The target is a cupin type-2 domain-containing protein from Bacteroidota, and the sequence used here may be just one domain of it. The site spans several strands and neighbouring loops, mixing hydrophobic and charged side chains.

Target sequence: MRSLFFVCIFLIAGRSAAAQTIFHLQEVVVPEDAGNIYVQKLSEDTLTSSYFIQVRDTVRRHYHAHHTEQIFVLEGSGIMFIGTENHEIQAGDYFLIPVGTEHAVRSTGNVPLQVLSIQSPFFDGKDRIFTDE

The binder is a 118-residue nanobody, starting from this sequence: QVQLVESGGGLVQAGGSLRLSCVVSGSIPNIASMGWYRQAPGKQRELVAAISDGGNTDYVDSVKGRFTISKDNAKKTVYLQMNSLKPEDTADYFCNLNPLNPNEPPVWGQGTQVTVSS

Folding the sequences together gives this model.
């Protein structure tokens, strides 16, 4: 079993240290002490960012005021709440969450839900608005 | 608990400069971005500048060319260099941290006052 160490080095502007060009997403190692949510950044430039996300239980209801999000389900199953609709999702499914659209997810299978998430423009967390209060 | 502590505010004449610092300490989450917001009396808090984990920056139009956000990951510190200050820049300035985890809410500092005299 190989351990991959990401070394982020910010020595010179514009150099992407420790960047991995090819990810074998089935081989991503989630730490044993990860809780409900594990997020690993895969890529970022000014136009997009992408993430591997594992969900053991739930993601809270929220929307992104200035981002669209594209999701590809890598493993597991769940119930996806998008706007006012509920959808069962499973490995191999693809969907888009439009900007400003409330969404949430609950993992329902025997294994954690794992997804590829692509956000446009790049994600910075500034526009995530919780709506479950 | 993660904590954000701002410093570097104060009184300065118009045209002057200040550098704000925000030190991050405690149980630091994985960060999507950090930034600076400001709030003048009677106004809503507004974004001033932000920097993503990947180094992408964003500025409100009124500060472009005058303010520069930067970070020093080794010192766990985010800076706002404020040049060519105007009376309109007078406000409380708040450091902000947006976690990467979709279930975690934003974190705010206590603020530091910047007053620009004409």
């Amino acid at each position: 079993m190989r351990s991959l160490f990401f070394v982020c080095i910010f020595l010179i502007a514009g150099r992407s240290a420790a960047a991995q060009t090819i990810f074998h997403l089935q081989e991503v190692v989630v730490p044993e002490d990860a809780g409900n949510i594990y997020v690993q950044k895969l890529s970022e430039d000014t136009l997009t960012s992408s993430y591997f996300i594992q969900v053991r239980d739930t993601v809270r209801r929220h929307y992104h005021a200035h981002h669209t999000e594209q999701i590809f389900v890598l493993e597991g199953s769940g119930i996806m709440f998008i706007g006012t609709e509920n959808h069962e999702i499973q490995a191999g499914d693809y969907f888009l969450i439009p900007v400003g659209t409330e969404h949430a997810v609950r993992s329902t299978g025997n294994v954690p839900l794992q997804v590829l998430s692509i956000q446009s423009p790049f994600f910075d967390g500034k526009d995530r608005i919780f709506t479950d209060e | 608990q993660v904590q954000l502590v701002e410093s570097g505010g104060g009184l300065v004449q118009a045209g002057g400069s200040l550098r704000l610092s925000c030190v991050v300490s405690g149980s630091i989450p994985n960060i999507a971005s950090m930034g600076w917001y400001r709030q003048a009396p009677g106004k809503q808090r507004e974004l001033v500048a932000a920097i993503s984990d990947g180094g992408n920056t964003d500025y409100v139009d009124s500060v472009k060319g005058r303010f520069t956000i930067s970070k020093d990951n080794a010192k766990k510190t985010v800076y706002l260099q404020m040049n060519s200050l105007k009376p309109e820049d007078t406000a409380d300035y708040f450091c902000n941290l947006n976690p990467l985890n979709p279930n975690e809410p934003p974190v705010w500092g206590q603020g530091t006052q910047v007053t620009v005299s004409s």

Numbering runs sequentially along each chain, not by an antibody scheme. All structures and effects on binding described here come from computation, not experiment.

At the start, the binder's CDR1 rests on target F123 and D124. CDR2 reaches target K41, E44, F122 and K126, while CDR3 lies across target I37, V39, Y51 and V59. This design is the initial reference, meaning the best so far. Mutations are always in the binder, and each mutant is built on and compared with the current reference.

With G54E and N98A, the modelled interface deteriorates. The glutamate settles against target K41 and E44, and the alanine touches target G125 and K126. However, the salt bridges from binder D53 to target K41 and binder D58 to target K126 disappear, which may outweigh the new contacts.

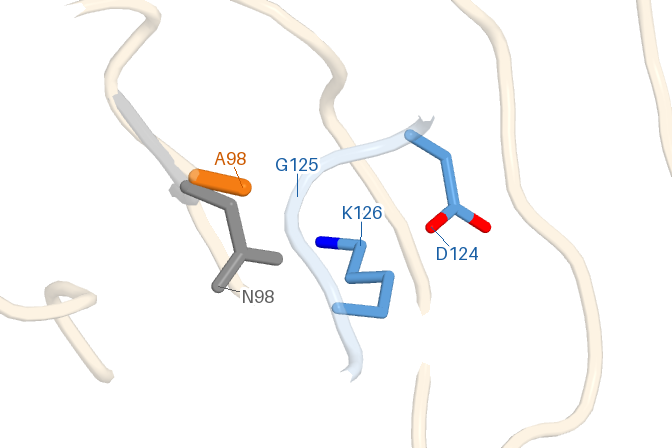
N98A beside target D124, G125 and K126, with the old side chain gray, the new one orange and target residues blue. Only one of the repeated predictions is pictured each time, with dashes for its possible hydrogen bonds; the description keeps to bonds found in a majority of the models.

The G54R, E104V mutant is predicted to bind more weakly. Arginine also lies against target K41 and E44, without forming a salt bridge, while position 104 stays peripheral. Binder D53 ends up near the like charge of target E44, and binder L100 loses its backbone hydrogen bond to target R128, both plausible costs.

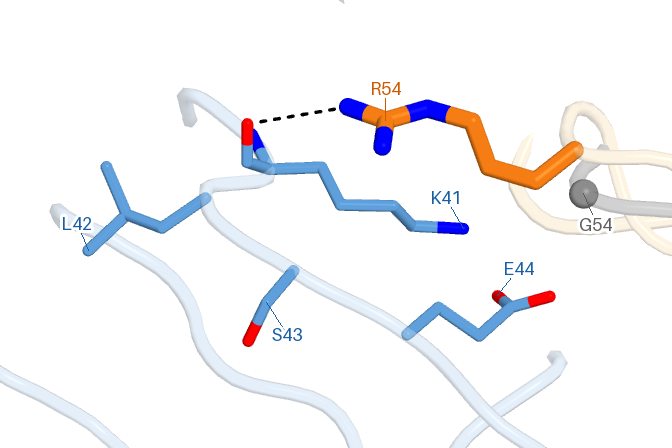
G54R with target K41, L42, S43 and E44.

Combining N56S and N103T makes the modelled interface deteriorate sharply, leaving no reliable pose. In the reference, binder N56 hydrogen-bonds to target E44, and binder N103 to the backbone of target T58 and R60. Shorter side chains may not reach these partners, although without a trustworthy pose that is only inference.

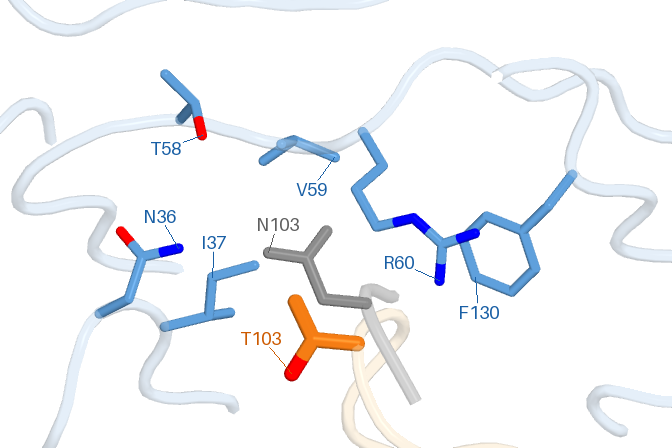
N103T near target I37, T58, V59 and R60.

S52G with N98G is predicted to bind far more weakly, and its placement is uncertain. Glycine lacks the hydroxyl that binder S52 offers target E44, and it removes the side chain that binder N98 rests on target G125. Two new glycines may also loosen the loops.

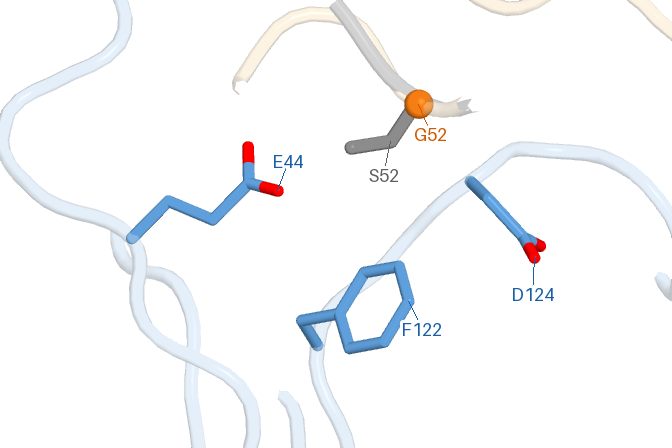
S52G laid onto the reference pose, with target E44, F122 and D124.

When N30I, A50D, D58W and P102G come together, the modelled interface deteriorates badly and no dependable pose emerges. Binder N30 only grazed the target, but A50 and D58 both met target K126, and P102 lay on target I37 and V59. The damage cannot be assigned to any one mutation.

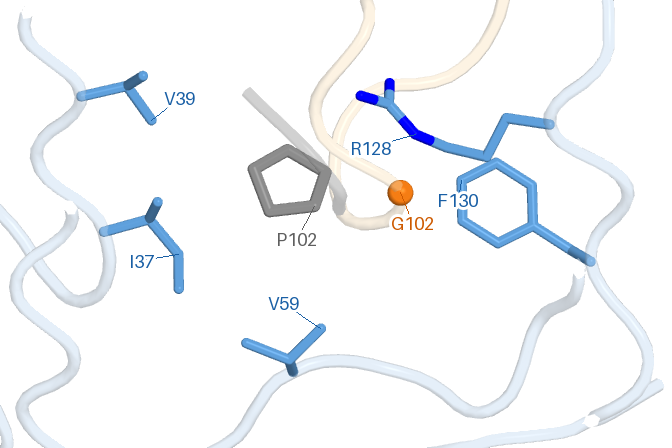
P102G superimposed on the reference pose, near target I37, V39 and V59.

A32I plus P102Y is also predicted to bind much more weakly, with no settled pose. Binder A32 sat against target F123 and D124, and binder P102 against target I37 and V59. A branched isoleucine or a bulky aromatic ring may be the wrong shape for those spaces.

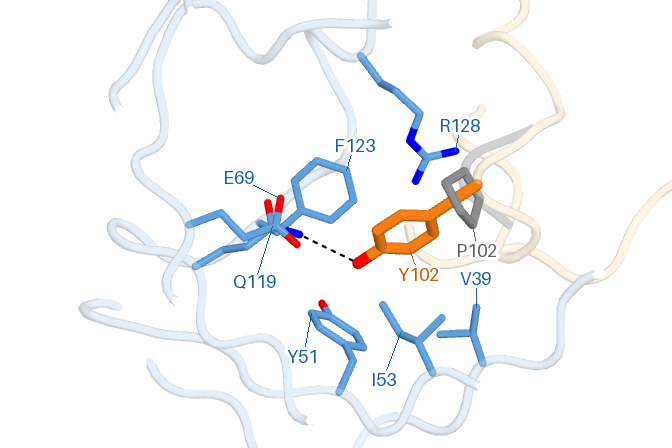
P102Y with target V39, Y51, F123 and R128.

The modelled interface deteriorates with N30D and N98V. The aspartate makes no lasting contact, and valine keeps the contact with target G125 but offers no polar group. Binder A32 and A50 lose contact with target D124 and K126 respectively, and binder D58 approaches target D124, a likely repulsion.

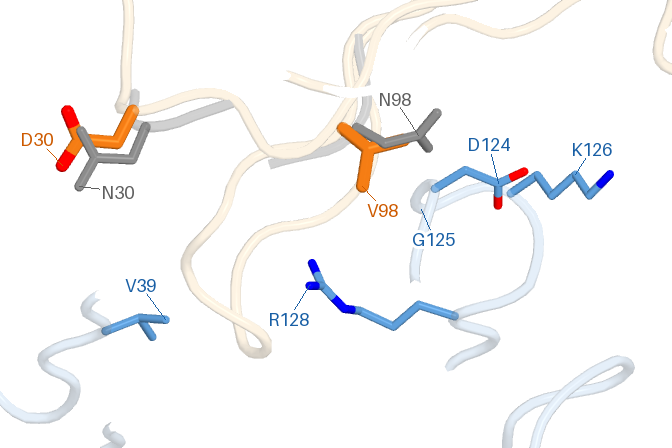
N98V and N30D, with target V39, D124, G125 and K126.

D53S with P105G is predicted to bind more tightly. Serine replaces the salt bridge to target K41 with a hydrogen bond, while position 105 remains marginal. New hydrogen bonds join binder N30, G54 and E104 to target V39, E44 and R128 respectively. Removing an acid near target E44 may let CDR2 settle closer, though the glycine could contribute too. This mutant becomes the reference.

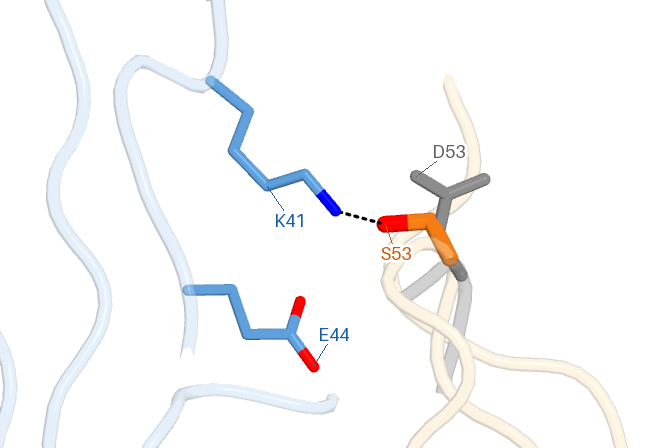
D53S beside target K41 and E44.

With A32L, N98T, P102I and N103D, the modelled interface improves and the pose shifts. Leucine adds target Y51 to its contacts with F123 and D124, and threonine hydrogen-bonds to target K126. Isoleucine keeps target I37 and trades V59 for H62, R128 and F130. The aspartate leaves target T58 and R60 to hydrogen-bond with N36. Broader hydrophobic packing and new polar contacts plausibly offset the losses, which include binder D58's salt bridge to target K126; D58 now sits near target D124. All four mutations carry forward.

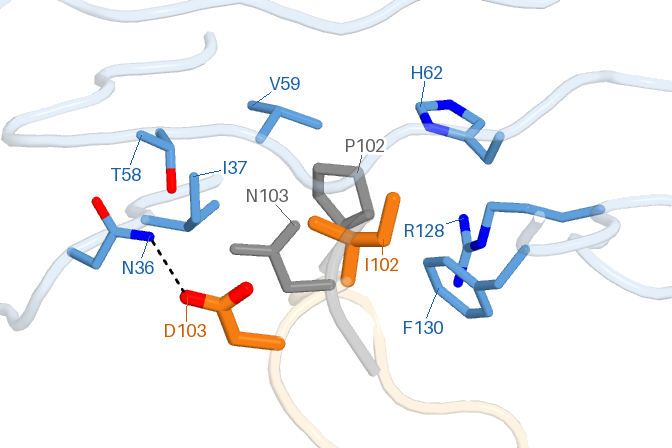
P102I and N103D among target N36, I37, H62, R128 and F130.

Adding G54A and N101Q gives a mutant predicted to bind more weakly. Alanine touches target E44 but lacks glycine's backbone hydrogen bond to it. The longer glutamine moves its backbone bond from target I37 to V39, and binder I102 and D103 lose contact with target H62 and N36 respectively. This suggests that CDR3 is nudged out of place.

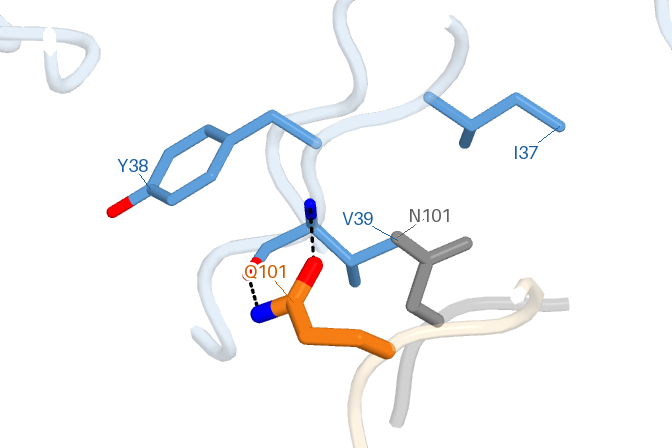
N101Q alongside target I37, Y38 and V39.

G54N, T98A, L100R and I102P together cause the modelled interface to deteriorate severely, with no credible pose. Alanine cannot keep threonine's bond to target K126, and proline reverses the change at 102. Arginine puts a charge where leucine lay on target V39 and Y51, probably a poor match, though its effect is not isolated.

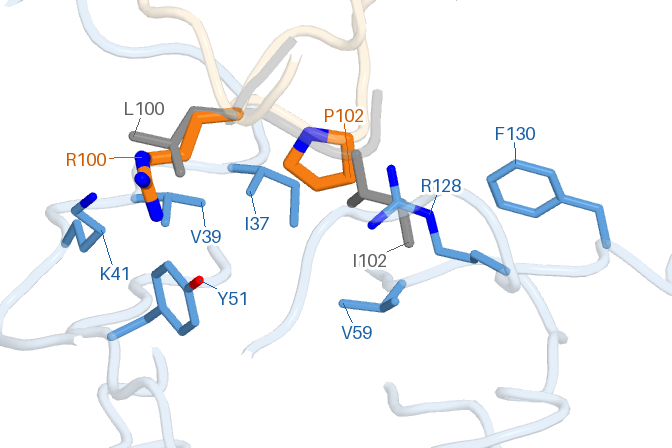
I102P and L100R laid onto the reference pose, near target I37, V39, Y51 and F130.

The S52Y, I102S mutant is predicted to bind far more weakly and cannot be placed reliably. Tyrosine may crowd the spot where serine meets target E44 and F122. At 102, a small polar side chain probably leaves target I37 and F130 poorly covered.

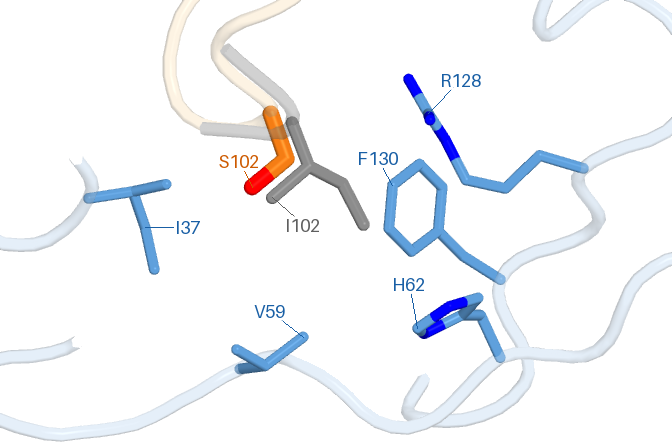
I102S superimposed on the reference pose, with target I37, H62, R128 and F130.

With A50D, G54A, T57S and I102S, the modelled interface again deteriorates greatly and the pose is unresolved. Binder T57 hardly touched the target, but A50 met target K126, G54 bonded to target E44, and I102 packed broadly. Each of those three substitutions has already appeared in a poorer mutant, but never alone.

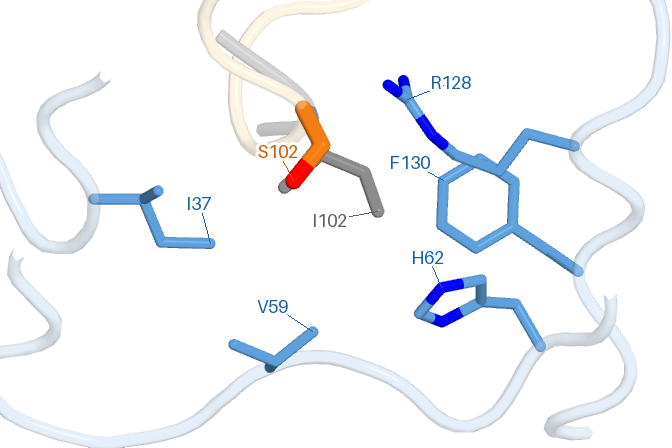
I102S near target I37, V59, H62 and F130.

M34S with N101H is predicted to bind much more weakly, without a trustworthy pose. Histidine may not reproduce asparagine's bond to the backbone of target I37. Binder M34 only brushed target K126, so contacts explain little there; this position usually helps fill the nanobody's core.

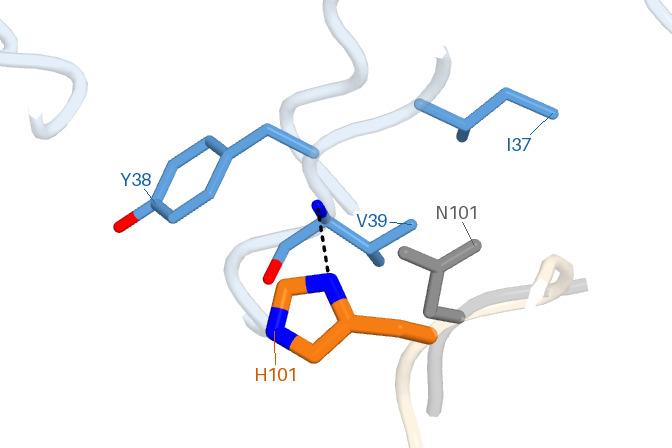
N101H beside target I37, Y38 and V39.

For L32P and S52I, the modelled interface deteriorates steeply, and no convincing pose is found. Proline may distort CDR1 and give up leucine's reach to target Y51, while isoleucine cannot donate serine's hydrogen bond to target E44.

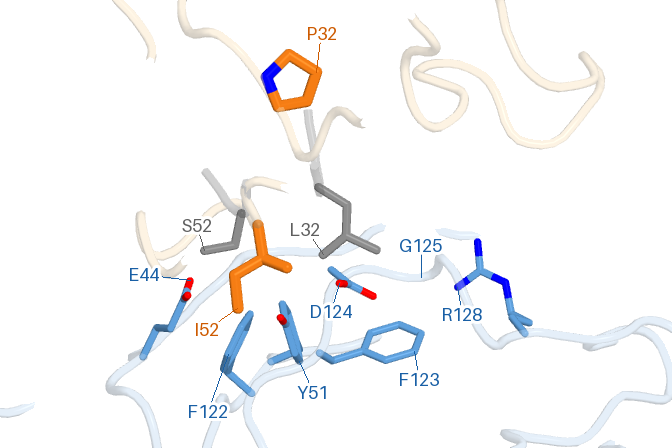
L32P and S52I laid onto the reference pose, with target E44, Y51, F122 and F123.

The D58N, P106D mutant is predicted to bind more tightly. Asparagine turns a like-charge encounter with target D124 into a hydrogen bond while keeping almost the same shape. Position 106 has no stable contact before or after, so D58N is the likelier cause, though it is not tested alone. Binder N56 loses a bond to the backbone of target D45. Both mutations enter the reference.

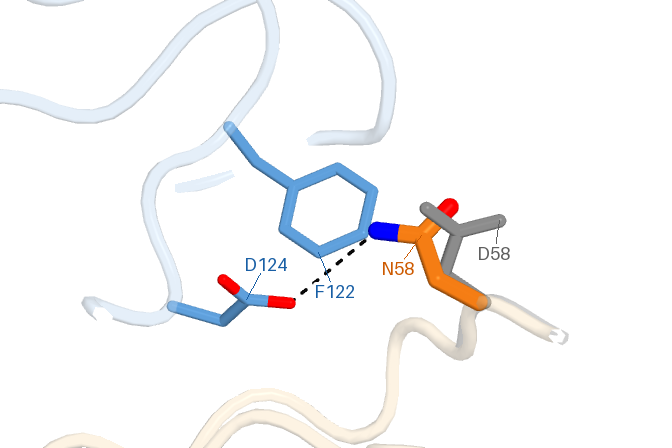
D58N next to target F122 and D124.

S33N with S53Q is predicted to bind far more weakly, and the pose becomes uncertain. Binder S33 hydrogen-bonded to target K126 and the backbone of D124, and binder S53 to target K41. Amides can also form hydrogen bonds, but may be too long for these close contacts.

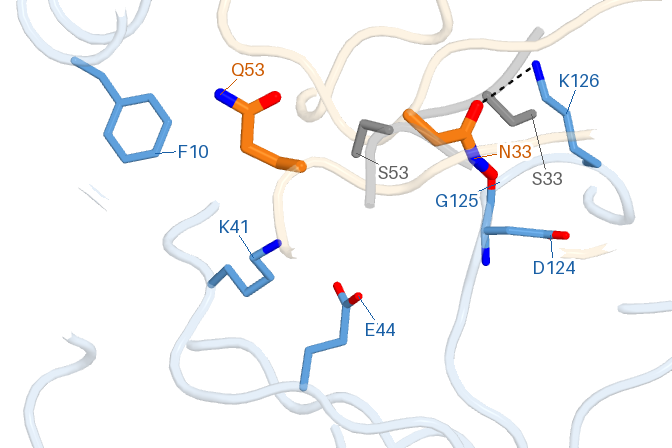
S33N and S53Q, with target K41, E44, D124 and K126.

The best design overall carries A32L, D53S, D58N, N98T, P102I, N103D, P105G and P106D. It is predicted to bind much more tightly than the starting nanobody, with a confidently modelled interface.

Final sequence: QVQLVESGGGLVQAGGSLRLSCVVSGSIPNILSMGWYRQAPGKQRELVAAISSGGNTNYVDSVKGRFTISKDNAKKTVYLQMNSLKPEDTADYFCNLTPLNIDEGDVWGQGTQVTVSS

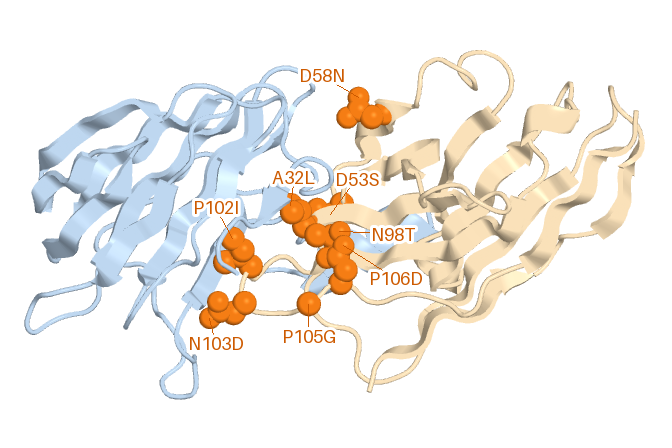
The final complex, with the target pale blue, the binder pale orange and side chains that differ from the start as orange spheres.

For this target, the predictions favor aliphatic side chains at three binder positions: L32 against target Y51 and F123, L100 against target V39 and Y51, and I102 against target I37, H62, R128 and F130. Around them, they favor compact, neutral hydrogen-bonding residues. Binder S52 and N56 serve target E44, S53 serves target K41, S33 and N58 serve target D124, and S33, N96 and T98 serve target K126. Binder G54 bonds through its backbone to target E44, while binder N101 and D103 hold target I37 and N36.

The predictions disfavor any tested replacement of binder S52, G54 or N101, larger side chains at 33 and 53, and a charge at 50 or 100. They also disfavor tiny or aromatic residues at 102, and binder acids close to target E44 or D124, even where those acids could form a salt bridge. Because every mutant combines mutations, these preferences remain inferences about individual positions.